# Engineering a minibinder against a DUF192 domain-containing protein

The target is a DUF192 domain-containing protein.

Target sequence: MQLHLLFLLATGLYISGCNQSANNNQTTSTTTPTTPSTEEQSVETANGSAFKKEGSLAFVSKSGADTLRKIDIQLAQTDKQREDGLMYRKSMSDDQGMLFIFPDMEERSFWMKNTYISLDIIYIDDKMEIVSIQKYATPLSEQSLPSFKKAQYVLEVTGGFADKYHIAYGDKIAYTKL

Starting binder: LDDRYPVEEFESMEEAKAWIEEEFGEKLEPQEAEIEGRRYYHVVYRPPDGSPPELPLFRIKGED

In silico complex, binder last:
Amino acid sequence: MQLHLLFLLATGLYISGCNQSANNNQTTSTTTPTTPSTEEQSVETANGSAFKKEGSLAFVSKSGADTLRKIDIQLAQTDKQREDGLMYRKSMSDDQGMLFIFPDMEERSFWMKNTYISLDIIYIDDKMEIVSIQKYATPLSEQSLPSFKKAQYVLEVTGGFADKYHIAYGDKIAYTKL
Amino acid sequence: LDDRYPVEEFESMEEAKAWIEEEFGEKLEPQEAEIEGRRYYHVVYRPPDGSPPELPLFRIKGED
Repeated sequence: MQLHLLFLLATGLYISGCNQSANNNQTTSTTTPTTPSTEEQSVETANGSAFKKEGSLAFVSKSGADTLRKIDIQLAQTDKQREDGLMYRKSMSDDQGMLFIFPDMEERSFWMKNTYISLDIIYIDDKMEIVSIQKYATPLSEQSLPSFKKAQYVLEVTGGFADKYHIAYGDKIAYTKL
Repeated sequence: LDDRYPVEEFESMEEAKAWIEEEFGEKLEPQEAEIEGRRYYHVVYRPPDGSPPELPLFRIKGED
């Protein structure tokens, strides 16, 4: 649960390629940036893989009778993907989320390091049931946000999502991978 | 919620924040969580002497 390795991404974020050349001067713009662009490139590289729909997820009422909300999801399935999470993202709509998939049922602890948007963090067990929700997580905070229960999935959505759509303990998720 | 997480109860958030400041000597901002269908709040306190962090968990009476 340590995300401290993220600053190692600086090299990976520097894709000096030359994509494009709008103008041609281009070289700098090889990857180009202009002055503060180094930081923009870093952010853009982290955020340059902007939301990628890799599946669909539905929230289902505890009884199973009603679909409460459907969203598009990006998946975090490897250690690296889970470590990266939604860091550096400057926006996400409330029809998008990131589903973290772990190999086992354990108590989890997340944080908002390098995360600029407020999130609701929804902890889900191996029966696809919501067991706890950290609400309105504070951007950039490095305070621990524990699940307080065992979870095998974690779903990050925009802050306030659970209140807005009445998502609560005992509700379920169902998802498909594209 | 199991007994690893003792839960305090307060009449208001103002009372809870005052208790936190008195108990830990810091103004810590509570984080809201729903656990097992009930609304809770928690802070993380990191003692300056290097002791393990404390995670006080509390509720406000009347909220659910």

All structures are computed rather than measured, and so is each outcome, which comes from comparing predicted interfaces.

## 1. R4D and V44Y

With R4D and V44Y, the binder underperforms the starting design in silico by a wide margin. Originally, loop residue R4 forms a salt bridge with target E107, and V44 on strand 3 rests against target Q143 and S144. The mutant cannot be placed reliably. Charge repulsion or the bulky tyrosine could be responsible, and the starting design remains the current lead.

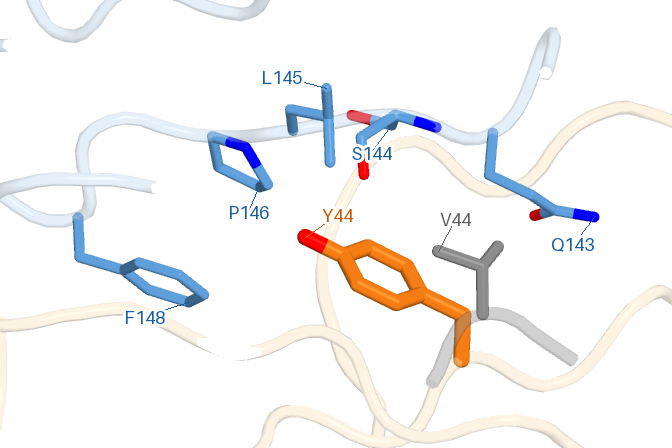
V44Y, overlaid on the earlier pose near target Q143 and S144, with the old side chain gray, the new one orange and target residues blue. The close-ups each come from a single predicted structure, whose polar contacts are dashed; the text goes by what most predictions agree on, which may be fewer bonds.

## 2. P6E, A33V and E54K

The P6E, A33V and E54K mutant outperforms the current lead in silico and replaces it. On strand 2, A33 touches target Q134, whereas the larger valine also reaches target F148. Positions 6 and 54 make no lasting contact before or after. Elsewhere, binder D2 nears the like-charged target E107, and binder E34 loses contact with target A168. The added hydrophobic packing plausibly outweighs these costs, although valine is not tested alone.

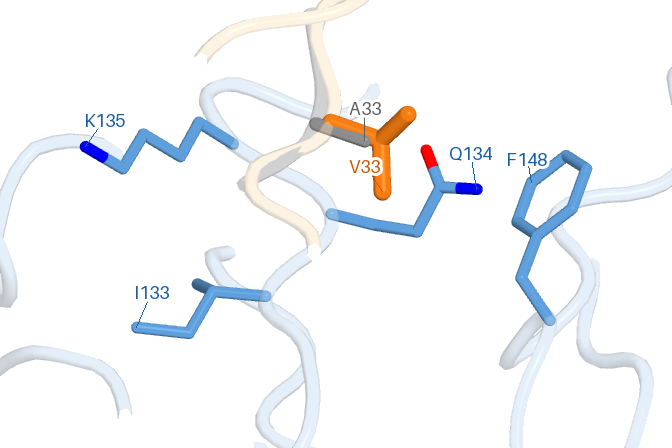
A33V beside target Q134 and F148.

## 3. E8R and Q31N

Adding E8R and Q31N gives a mutant that outperforms in silico, so both are carried forward. Q31 on strand 2 lies against target L145. The shorter asparagine keeps that contact and adds a hydrogen bond to target Q143, suggesting a better-placed amide. Position 8 on strand 1 has no persistent contact, but its contribution cannot be excluded.

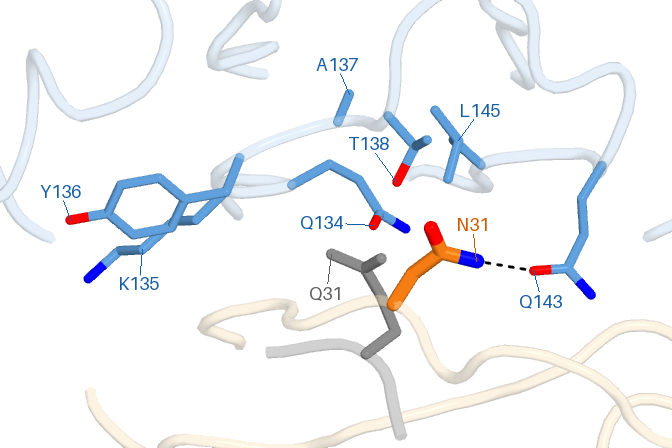
Q31N near target Q143 and L145.

## 4. L28Q, I35W and R46Y

Together, L28Q, I35W and R46Y underperform in silico and are dropped. Two loop residues that only graze the target gain hydrogen bonds, Q28 to target Q143 and Y46 to the backbone of target S144. On strand 2, W35 retains isoleucine's contacts with target F148 and K149 and adds S132. These apparent gains leave the decline unexplained.

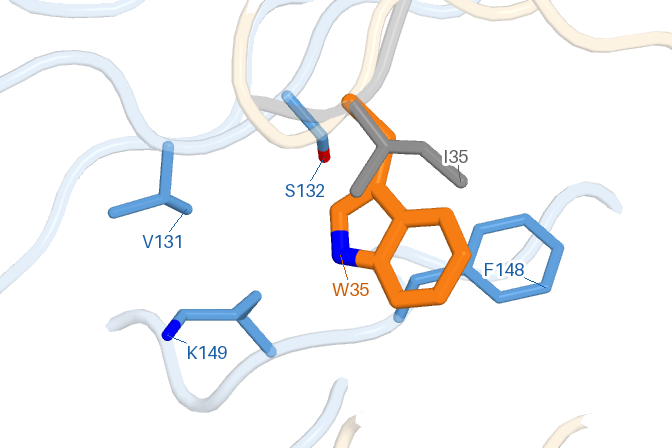
I35W among target S132, F148 and K149.

## 5. V33Q, I35M and L55K

The combination of V33Q, I35M and L55K greatly underperforms the current lead in silico. Q33 gains hydrogen bonds to target S132 and the P146 backbone, while M35 trades target K149 for S132. On strand 4, lysine gives up leucine's packing against target F148 and only brushes P146. Losing nonpolar cover around that aromatic ring may cost more than the new bonds repay.

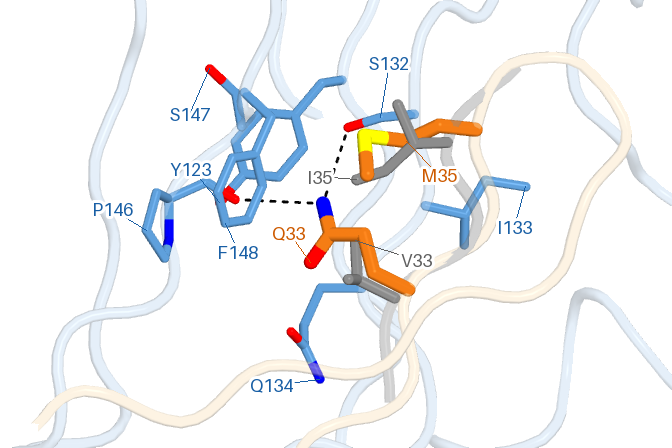
V33Q and I35M near target S132, Q134, P146 and F148.

## 6. H42I

H42I alone underperforms severely in silico. Histidine on strand 3 hydrogen-bonds to target Q134 while nestling against L145 and F148, and with isoleucine no dependable complex is predicted. A branched hydrocarbon offers neither a polar nitrogen nor a flat ring, and either may matter here.

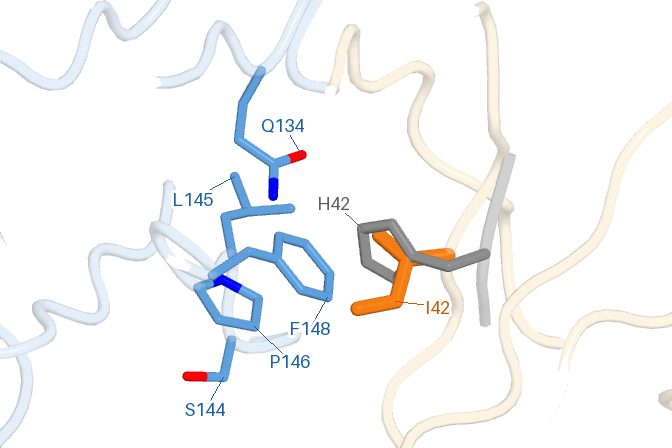
H42I facing target Q134, L145 and F148.

## 7. W19F

W19F roughly matches the current lead in silico and is not adopted. Neither aromatic residue at this helix 1 position steadily touches the target, which probably explains the tolerance.

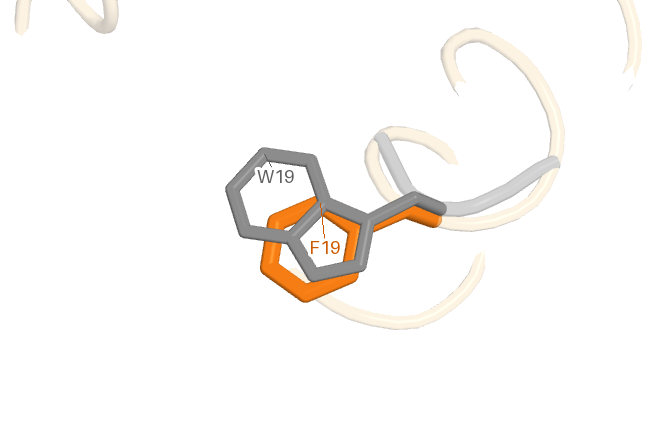
W19F, with no target residue near enough to show.

## 8. E34N, E36L and H42F

A mutant carrying E34N, E36L and H42F underperforms heavily in silico. In the current lead, E34 on strand 2 pairs with the backbone of target I133 and forms a salt bridge with K135, while loop residue E36 bridges to target K149. The changes remove both charges and the histidine that bonds to target Q134. No reliable arrangement emerges, and their effects cannot be separated.

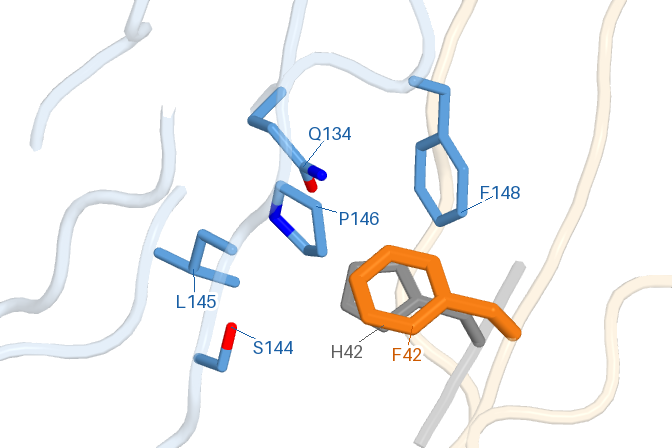
H42F beside target Q134, L145 and F148.

## 9. H42F, V44F and P52R

With H42F, V44F and P52R, the design underperforms in silico. F42 contacts target Q134, L145, P146 and F148 but cannot make histidine's hydrogen bond. F44 keeps valine's partners, and loop position 52 stays disengaged. The missing bond is a reasonable suspect, though not an isolated cause.

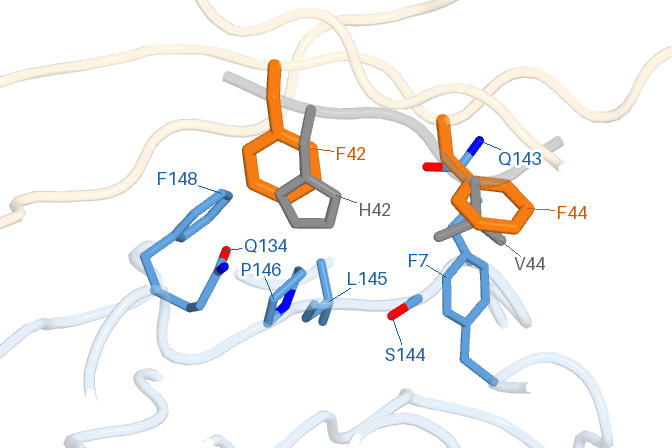
H42F and V44F near target Q134, Q143, S144 and F148.

## 10. P56F

The single change P56F outperforms in silico and joins the current lead. Neither residue at this strand 4 position makes a stable target contact. However, binder V44 gains a backbone hydrogen bond to target Q143, and binder L55 loses contact with target P146. The benefit seems indirect: removing proline's backbone constraint may let the sheet settle differently.

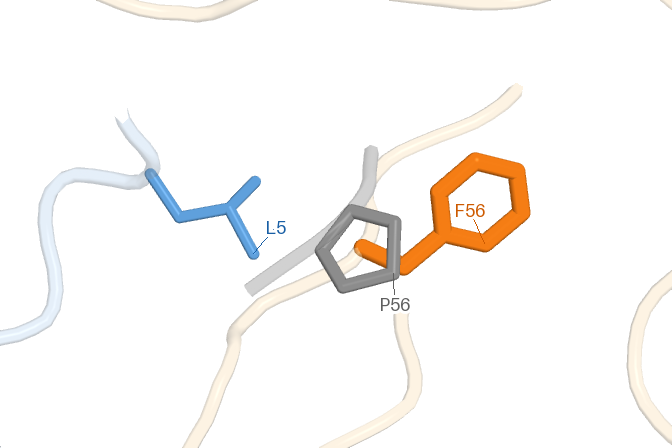
P56F with target L5.

## 11. E34F

E34F underperforms the updated lead in silico. Phenylalanine preserves the backbone pairing with target I133 and leans on K135, but the salt bridge to that lysine and the hydrogen bond to the backbone of target Y169 disappear. The binder also shifts. Packing appears to be a poor substitute for the carboxylate here.

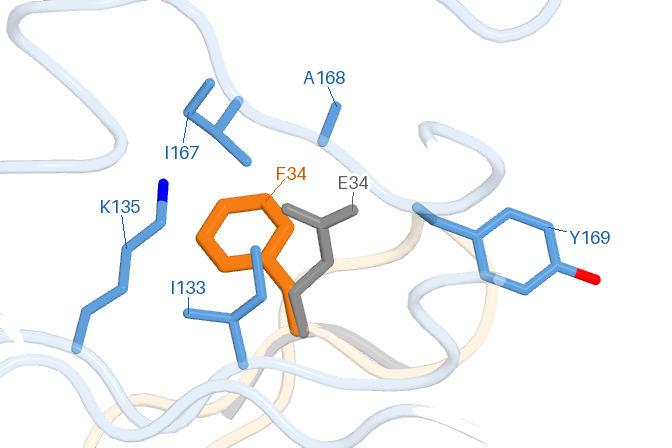
E34F among target I133, K135 and Y169.

## 12. R4L and Y5D

The pair R4L and Y5D underperforms in silico. The binder loop loses both arginine's salt bridge to target E107 and tyrosine's packing against target F148. Neither replacement finds a steady partner, and the binder moves. Either loss could account for the result.

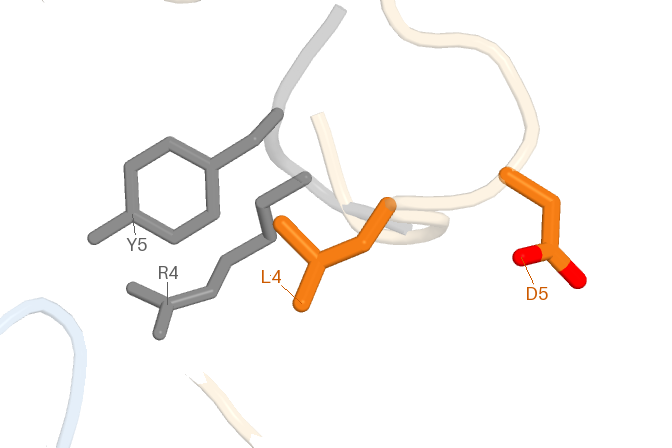
R4L and Y5D, with the old binder overlaid on the new pose and no target residue close enough to draw.

## 13. R4D and H42F

Combining R4D with H42F makes the binder underperform sharply in silico. Aspartate puts a negative charge where arginine pairs with target E107, and phenylalanine cannot hydrogen-bond to target Q134. Both may contribute, but the predicted placement is too uncertain to reveal new contacts.

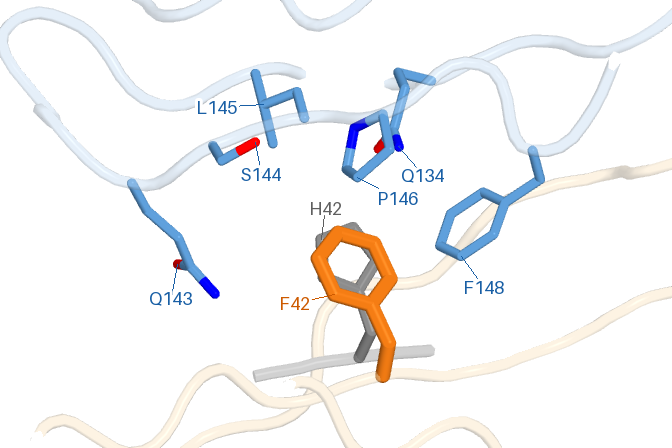
H42F near target Q134, L145 and F148.

## 14. P53M and L55W

The P53M and L55W mutant underperforms in silico by a large margin. W55 keeps leucine's contact with target F148 and also reaches target A10, while loop position 53 remains unengaged. Meanwhile, binder N31 and V44 both lose their hydrogen bonds to target Q143. The large indole may disturb the fit elsewhere, although the loss of proline could also matter.

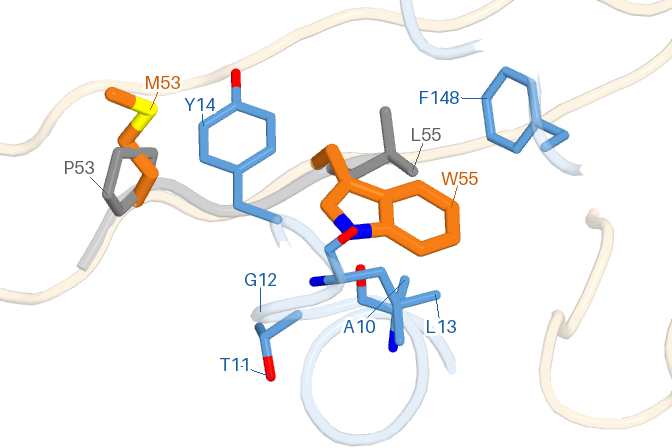
L55W and P53M with target A10 and F148, the old binder overlaid on the new pose.

## 15. E36Y

E36Y performs about level with the current lead in silico, so glutamate stays. Tyrosine exchanges the salt bridge to target K149 for packing against it and still touches target Y169. The binder shifts, its L55 regaining target P146 and its H42 losing packing against target Q134. These trades apparently balance.

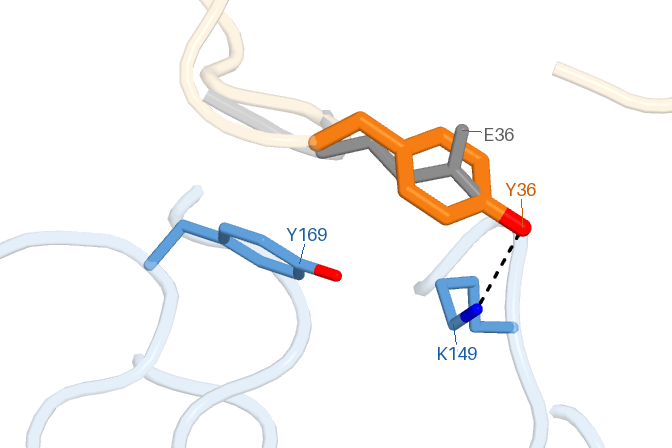
E36Y beside target K149 and Y169, with the old binder superimposed on the new pose.

## 16. H42F, P48K and P53R

Introducing H42F, P48K and P53R yields a mutant that strongly underperforms in silico. F42 again packs without a hydrogen bond to target Q134. In the loop, K48 finds no regular partner and R53 merely grazes target A10. The binder shifts, and its V44 loses both the bond to target Q143 and contact with S144. Removing the prolines may compound the loss of histidine.

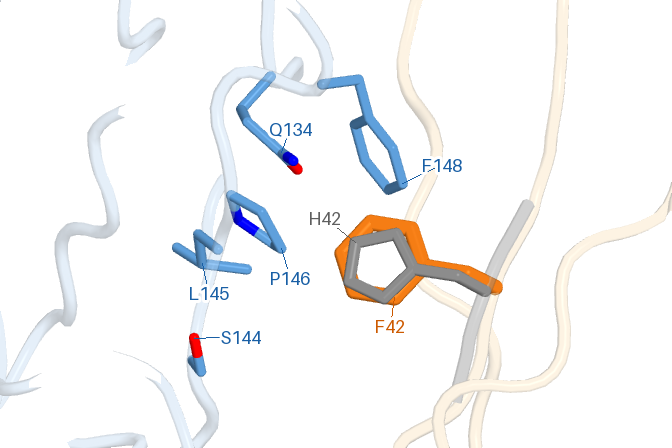
H42F against target Q134, L145, P146 and F148.

## 17. E32W, V33W and P53K

The E32W, V33W and P53K mutant underperforms drastically in silico. In the current lead, E32 pairs with the backbone of target K135, V33 fits against target Q134 and F148, and P53 has no steady contact. The mutant gives no trustworthy complex, perhaps because adjacent tryptophans crowd the pairing of strand 2 with the target.

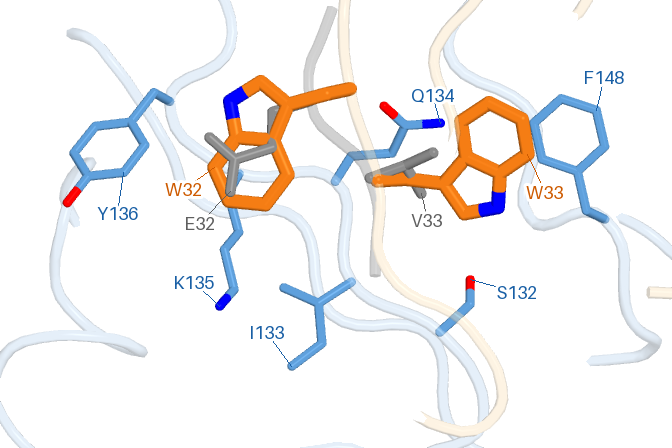
E32W and V33W near target Q134, K135 and F148.

## The resulting design

The best design carries P6E, E8R, Q31N, A33V, E54K and P56F. It far outperforms the starting binder in silico, and its interface is predicted with confidence.

Final binder: LDDRYEVREFESMEEAKAWIEEEFGEKLEPNEVEIEGRRYYHVVYRPPDGSPPKLFLFRIKGED

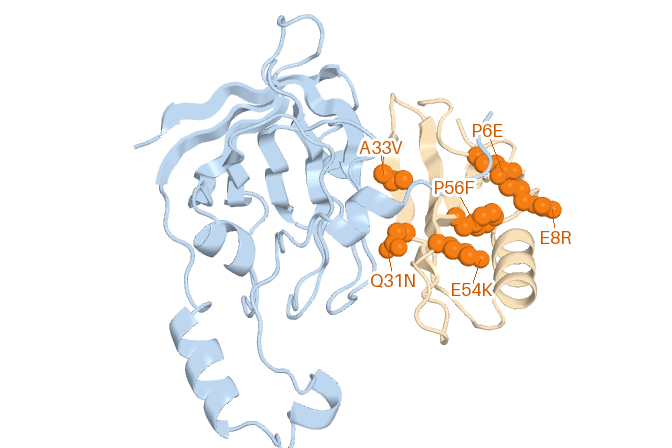
The final complex, with the target pale blue, the binder pale orange and the changed side chains as orange spheres.

## What the predictions favor

The predictions favor a binder whose strand 2 pairs with the backbone of target K135 and I133 through positions 32 and 34. Glutamate suits position 34, where it also forms a salt bridge to target K135. Histidine is preferred at binder position 42, combining ring packing with a hydrogen bond to target Q134, and every mutant replacing it underperforms.

Around target F148, the favored binder places the moderate aliphatic side chains V33, I35, L55 and L57, together with aromatic Y5. It holds target Q143 through the short amide of N31 and a backbone hydrogen bond involving V44, and meets target E107 with positively charged R4. Most of these preferences rest on combined changes, and L57 is never varied. Single changes show that binder position 56 prefers phenylalanine to proline, while position 36 accepts glutamate or tyrosine.

The models disfavor mutants that remove binder R4, E34 or H42, put polar side chains at positions 33 and 55, or bring bulky aromatics to positions 32, 33, 35, 44 or 55. Extra contacts alone do not ensure stronger predicted binding.